# Shaping an antibody interface against TDRD12

The target was a sequence from TDRD12, a putative ATP-dependent RNA helicase of the silkworm *Bombyx mori*. Its binding site comprised several β-strands and neighbouring loops.

Target sequence: LSKPKICWSQNKNTVKLKILIAGIEDYKLKIEDRAVAFSANHCDVEYGFKLELYGVVDVNKSRHSNKGQYVLVTMTKLMCRNWLALT

The binder was an antibody Fv, made of heavy-chain (HC) and light-chain (LC) variable domains.

Starting design: VH: QVQLVQSGAEVKKPGASVKVSCKAFGYTFTGHWMHWVRQAPGQGLEWVGLINPNEGFTNYAQKFQGRVTMTRDTSISTAYMELSRLRSDDTAVYYCARWDEKWDEGAFDVWGQGTMVTVSS VL: DIQMTQSPSSVSASVGDRVTIACRASQDISSHLNWYQQRPGKAPQLLIYASSSLQSGVPSRFSGSGSGTDFTLTINSLQPEDFATYYCQQYEIFPYTFGGGTKLEIK

Here is the predicted structure of the unmutated complex.
Amino acid sequence: LSKPKICWSQNKNTVKLKILIAGIEDYKLKIEDRAVAFSANHCDVEYGFKLELYGVVDVNKSRHSNKGQYVLVTMTKLMCRNWLALT
Amino acid sequence: QVQLVQSGAEVKKPGASVKVSCKAFGYTFTGHWMHWVRQAPGQGLEWVGLINPNEGFTNYAQKFQGRVTMTRDTSISTAYMELSRLRSDDTAVYYCARWDEKWDEGAFDVWGQGTMVTVSS
Amino acid sequence: DIQMTQSPSSVSASVGDRVTIACRASQDISSHLNWYQQRPGKAPQLLIYASSSLQSGVPSRFSGSGSGTDFTLTINSLQPEDFATYYCQQYEIFPYTFGGGTKLEIK
């Protein structure tokens, strides 16, 4: 199971995660209160990971989309403050 | 100075192919994705597809799938778009455009001058 | 695919006027929307990125606003060089799509 490269950024209200895998057509992404899980099959390679998040997110106000060059995950923080790390 | 310079106008008959080039100046060619956008006379802008010049990955709009091929030559910082089985409704100006991205914010910040492709008998 | 709808398709205005152009996405695109200006016979040029951020070198009379599905481009105090066609463009998902354009003509 290959782990794609990821990077992240934040402001007080949100955490954004880029999953750096270009050109995928289908993926599965699950956002939980303190976790995010990703999986996809792309060009006969299985990709996946699960991250335990530093803080708590509001699942109902969190979203994700395929940006073409990456998958963008935008998670709304439950507490409006900066995290010290992603995990 | 960042610049994209495209090849000259082409006149083609239906059924032929055309290959348009786009040479990049003033930036690291493999550091940005290159897109192609076309515009029929008097009409709006239509996305054709893209190439990642670093590894050559491509993505094409569905209506062009099977007829368009995007390639590049990194040694001369040049991207190419080839469109085959041309028909009259392929008559358009074809632009290459650099996608500039800062995190999740991006835009076509530099465009080539455009290449007019005319398909007529 | 995300459909982008611009209105109006054309507008006639005088130098010094204020013009507002609307763009609506068929689904939520957050702030992932750009505006381009195209003068006759020229390539498009970037005006606004990320819905409201002004590209370097673009005059401050241009402004953008909106998020989600409804977006606007506003041009304050029109100048002669502003008579052109304006396009919005979403980059939320592939294929990237453009609005149909708004042609701004001199009255």

Residues are numbered sequentially along each chain, and those without an HC or LC label belong to the target. All complexes were modelled, and all binding outcomes were predictions rather than measurements. Each variant was made from the running best and compared with it.

## Light-chain loops CDR-L1 and CDR-L3

As a variant of the starting design, LC Ser30 to Trp was predicted to be a weaker binder. Neither antibody could be placed reliably on the target, so no contact explained the effect of this CDR-L1 substitution. The starting design remained the running best.

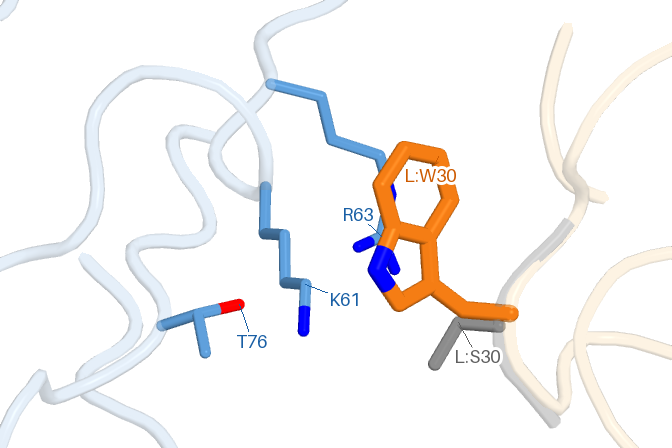
LC Ser30 to Trp, with the old binder laid onto the new pose, showing the old side chain in gray, the new in orange, and target Lys61, Arg63 and Thr76 in blue. Only one of the repeated predictions is pictured each time, with dashes for its possible hydrogen bonds; the description keeps to bonds found in a majority of the models.

The predicted outcome of LC Ile93 to His was a large gain in binding. The previously uncertain complex took on a defined arrangement, with the CDR-L3 histidine resting against target Ser65. A polar ring may have suited that serine better than a branched hydrocarbon, although this contact alone hardly explained so large a change. The variant became the running best.

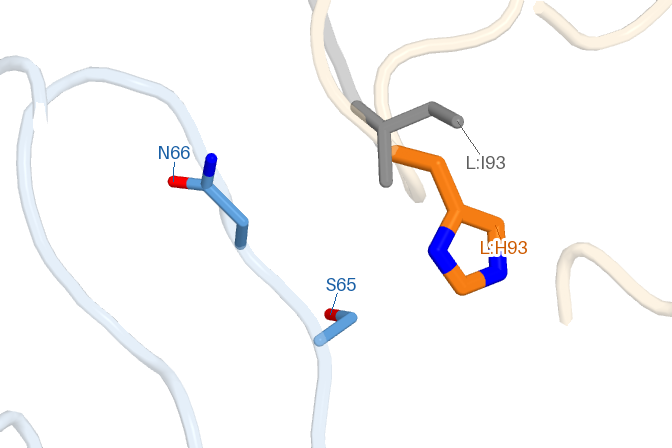
LC Ile93 to His, with target Ser65 and Asn66.

With LC Glu92 to Thr in place, the modelled binder appeared to fall far short of the running best. The glutamate had formed salt bridges with target Arg63 and Lys67 and a backbone hydrogen bond to Ser65. With the short, neutral threonine, the complex lost its defined arrangement, suggesting that charge pairing helped to anchor CDR-L3. Glutamate was retained.

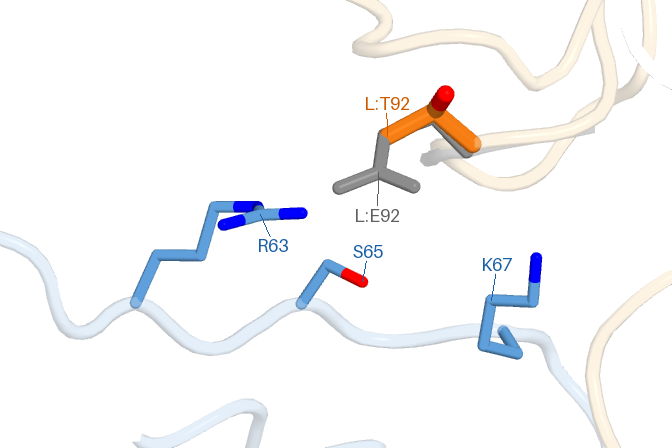
LC Glu92 to Thr, with target Arg63, Ser65 and Lys67.

## Heavy-chain loops CDR-H3 and CDR-H2

By prediction, HC Asp104 to Gln made binding much weaker. The CDR-H3 aspartate had lain against target Lys16 and Leu72, forming a salt bridge with the lysine. Glutamine offered hydrogen bonding but no charge, which may be why no dependable binding orientation emerged. The substitution was dropped.

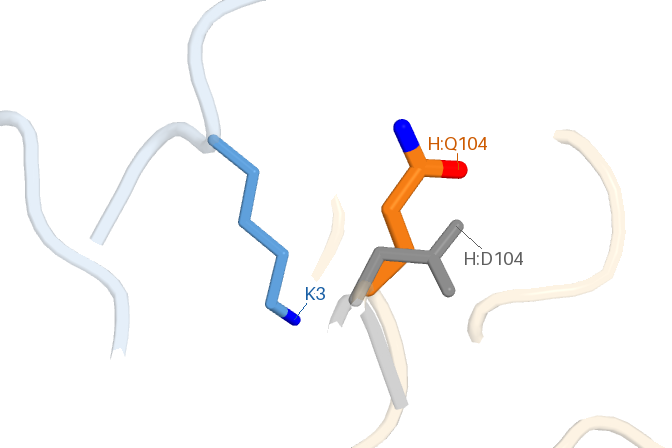
HC Asp104 to Gln, with the old binder laid onto the new pose and target Lys3 drawn.

As a variant of the running best, HC Leu50 to Trp was a stronger predicted binder. The CDR-H2 leucine had made no consistent contact, whereas tryptophan reached target Gly68 and Gln69. Glycine leaves the backbone accessible, and the broad indole probably supplied a flat surface for this loop to rest on. The substitution was carried forward.

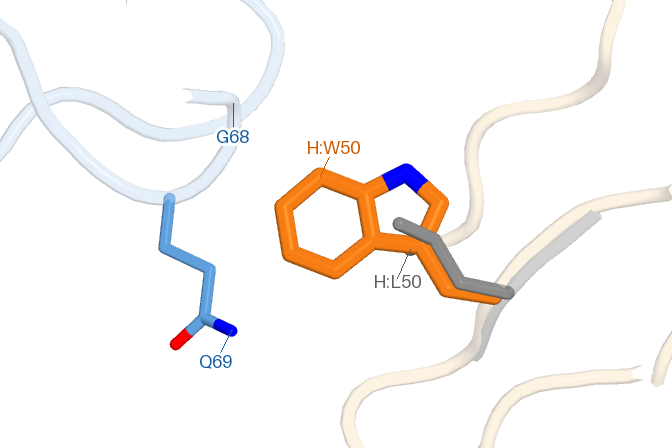
HC Leu50 to Trp, with target Gly68 and Gln69.

The computed outcome of HC Asp104 to Leu was a large loss of binding. Leucine still touched target Lys16 and Leu72 and added Lys18 and Tyr70, but the salt bridge to Lys16 disappeared. Neighbouring HC Trp103 also lost its packing against Lys16 and Leu17 and its backbone hydrogen bond to Tyr70. Gains elsewhere, including a salt bridge from HC Glu101 to target Lys18, apparently could not compensate. Aspartate stayed.

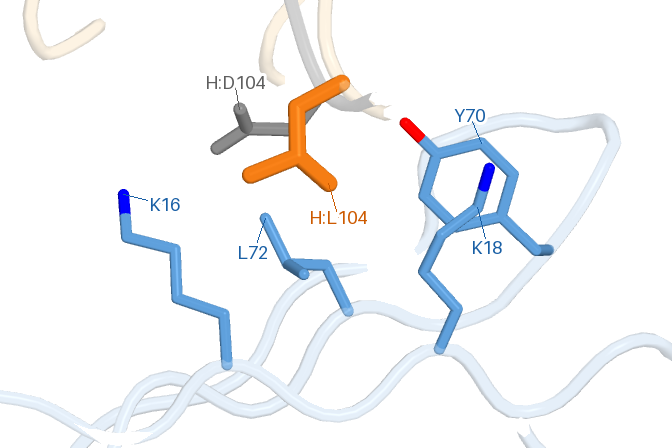
HC Asp104 to Leu, with target Lys16, Lys18, Tyr70 and Leu72.

## Acidic side chains in CDR-L3 and CDR-H3

With LC Glu92 to Asp in place, the antibody was predicted to outbind the running best. The shorter acid kept the salt bridge to target Arg63 and the backbone hydrogen bond to Ser65, but gave up the bridge to Lys67. LC Asp28 gained a salt bridge and a backbone hydrogen bond to Arg63, while LC Ser30 lost its hydrogen bond there. Target Lys67 gained a backbone hydrogen bond with HC Asp104 and lost contact with LC Phe94. The benefit may have come from this rearrangement around a preserved charge. The variant became the running best.

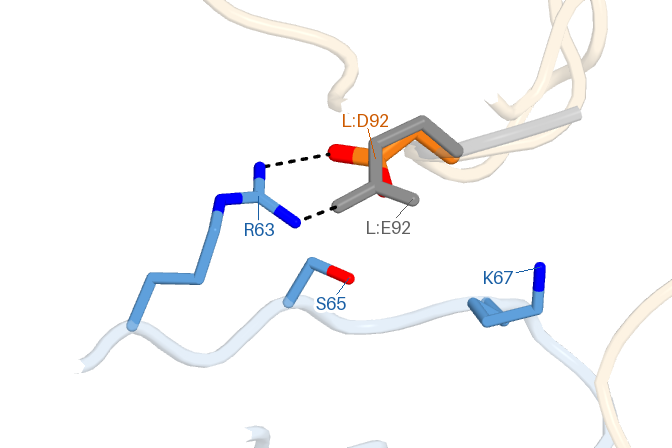
LC Glu92 to Asp, with target Arg63, Ser65 and Lys67.

In the model, HC Glu101 to Leu made binding weaker. Both side chains lay against target Tyr70, but only glutamate hydrogen-bonded to it. The backbone hydrogen bond between HC Asp104 and target Lys67 also vanished. Nonpolar contact alone seemed a poorer match for the tyrosine, and glutamate was kept.

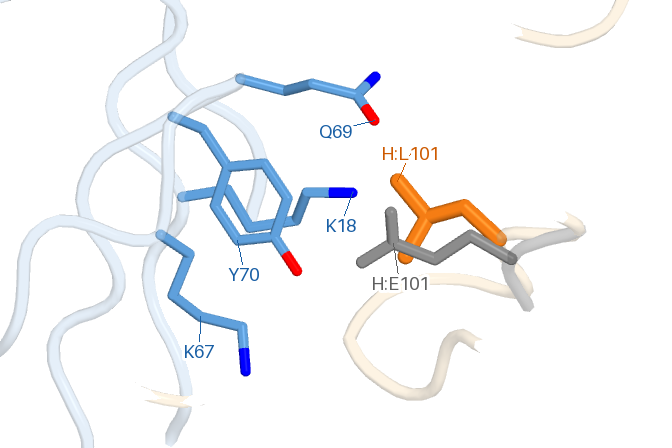
HC Glu101 to Leu, with target Lys18, Lys67, Gln69 and Tyr70.

As a variant of the running best, HC Asp104 to Tyr was computed to be a far weaker binder. The ring preserved packing against target Lys16 and Leu72, but the salt bridge to Lys16 and the backbone hydrogen bond to Lys67 were lost. Amide, aliphatic and aromatic replacements had now all fared badly, pointing to a need for the small, charged aspartate, which was retained.

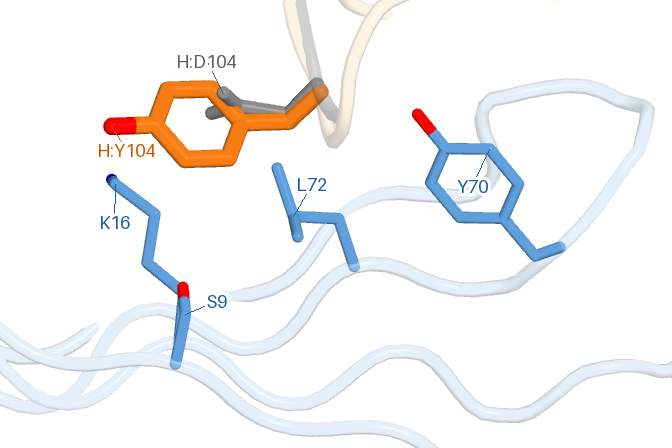
HC Asp104 to Tyr, with target Ser9, Lys16, Tyr70 and Leu72.

## The light chain around target Lys67

The predicted outcome of LC His32 to Asp was no real change in binding. The CDR-L1 histidine had only grazed target Lys67 and Leu72. The new aspartate formed a salt bridge with Lys67, as did LC Asp92, but HC Asp104 and LC Asp28 lost backbone hydrogen bonds. These effects may have cancelled, and the running best was unchanged.

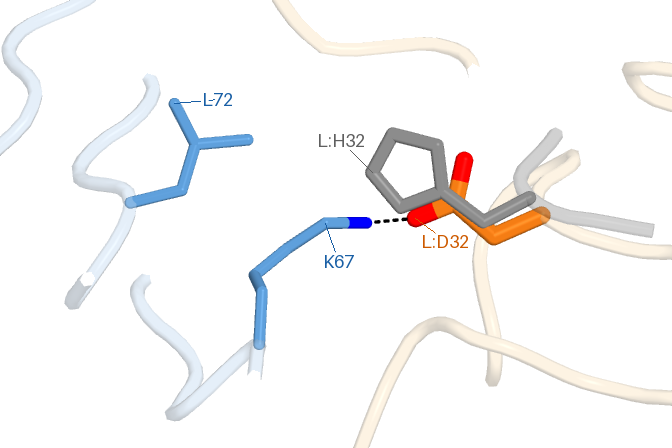
LC His32 to Asp, with target Lys67 and Leu72.

With LC His32 to Tyr in place, the modelled antibody appeared to outbind the running best slightly. The larger ring turned glancing contacts with target Lys67 and Leu72 into packing, plausibly suiting the hydrocarbon portions of both. LC Asp92 gained a hydrogen bond to Ser65 and a salt bridge to Lys67. Losses elsewhere, including the bridge from LC Asp28 to target Arg63, may have limited the benefit. Tyrosine was carried forward.

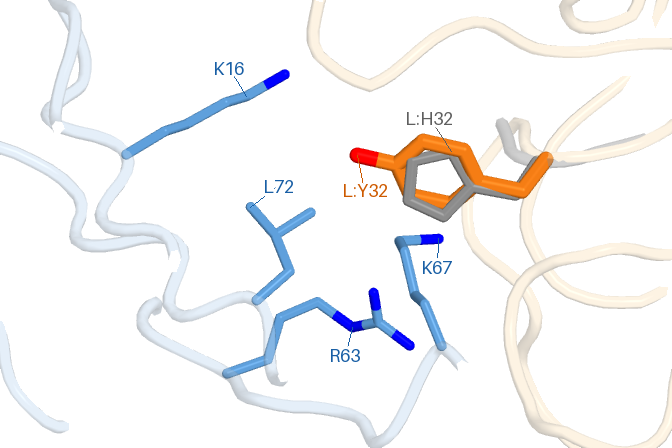
LC His32 to Tyr, with target Lys16, Arg63, Lys67 and Leu72.

By prediction, LC Tyr91 to Asp left binding about the same. This CDR-L3 position kept its backbone hydrogen bond to target Lys67 and added a salt bridge, but LC Asp92 lost its own bridge to that lysine. The lysine seemed merely to have changed partners, and tyrosine stayed.

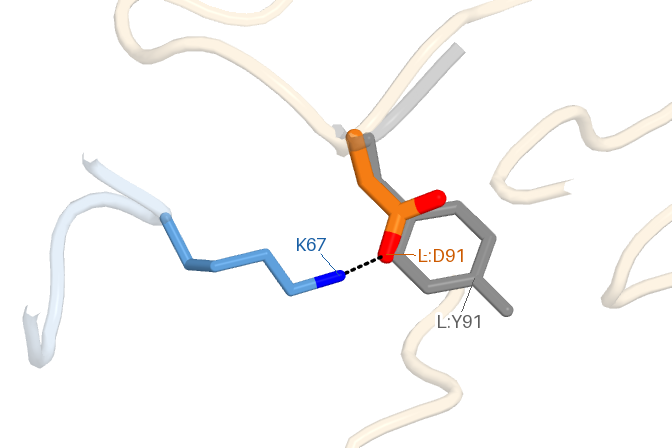
LC Tyr91 to Asp, with target Lys67.

## The light chain along target Arg63 to Gly68

As a variant of the running best, LC Ser30 to Tyr was predicted to be about equally effective. Serine had only brushed target Arg63, whereas tyrosine lay against it and formed a hydrogen bond. Contacts also shifted around LC Asp92 and LC His93, but did not explain why the closer engagement brought no benefit. Serine was retained.

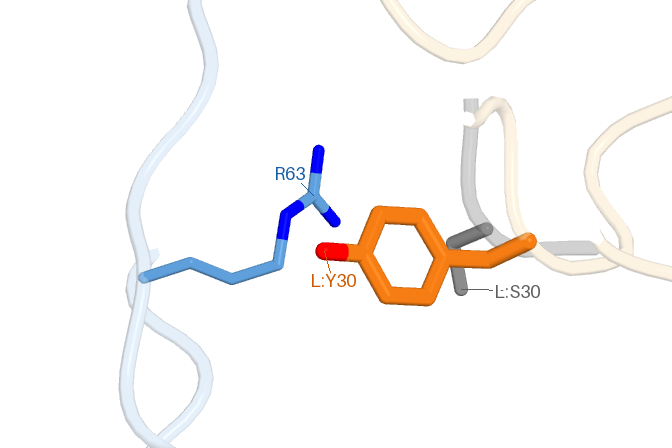
LC Ser30 to Tyr, with target Arg63.

The computed outcome of LC Phe94 to Tyr was no appreciable change in binding. Both CDR-L3 residues made a backbone-to-backbone hydrogen bond with target Asn66 and rested against Gly68. The added hydroxyl apparently found nothing useful to do, and phenylalanine was kept.

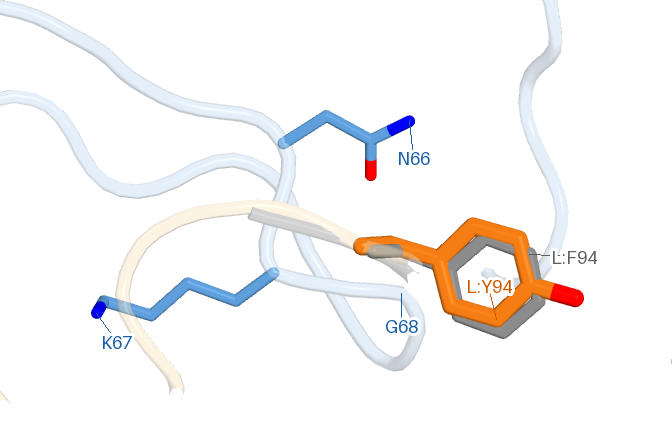
LC Phe94 to Tyr, with target Asn66, Lys67 and Gly68.

## The interface as a whole

The overall best design combined HC Leu50 to Trp with LC His32 to Tyr, LC Glu92 to Asp and LC Ile93 to His. It had a confidently modelled interface and was predicted to bind far better than the starting design.

Final design: VH: QVQLVQSGAEVKKPGASVKVSCKAFGYTFTGHWMHWVRQAPGQGLEWVGWINPNEGFTNYAQKFQGRVTMTRDTSISTAYMELSRLRSDDTAVYYCARWDEKWDEGAFDVWGQGTMVTVSS VL: DIQMTQSPSSVSASVGDRVTIACRASQDISSYLNWYQQRPGKAPQLLIYASSSLQSGVPSRFSGSGSGTDFTLTINSLQPEDFATYYCQQYDHFPYTFGGGTKLEIK

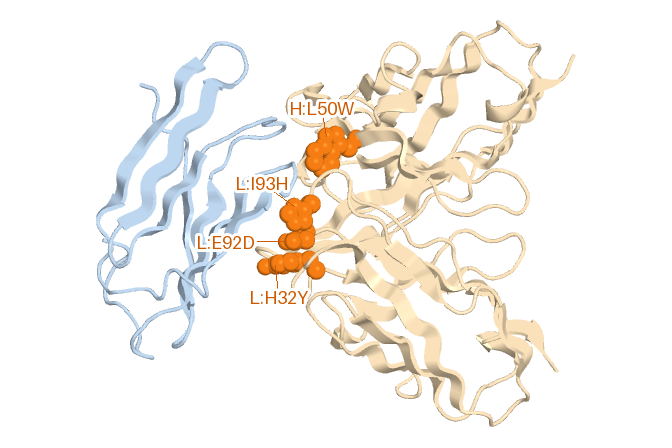
The final complex, with the target in pale blue, the binder in pale orange and side chains that differ from the start as orange spheres.

The predictions favored acids at particular positions: HC Asp104 against target Lys16, HC Glu101 against Tyr70, and an acid at LC 92, preferably aspartate, beside Arg63 and Lys67. They also strongly favored histidine over isoleucine at LC 93, next to target Ser65.

Aromatic packing was favored at HC Trp50, against target Gly68 and Gln69, and slightly at LC Tyr32, against Lys67 and Leu72. In the final model, HC Trp103 spanned the target strands, HC Trp33 engaged Gln69, HC Phe57 covered Ala22 and Gly23, and LC Tyr96 hydrogen-bonded to the Lys67 backbone, although none of these was varied. LC 91 and LC 94 made backbone hydrogen bonds and tolerated the substitutions tried.

The predictions argued against neutral replacements for the acids at HC 104, HC 101 and LC 92. Tryptophan at LC 30 was also disfavored, though it was tried only in the uncertain starting complex. Extra acids near target Lys67 offered no predicted advantage, so the favored binder kept a few well-placed charges and surrounded them with aromatic surfaces.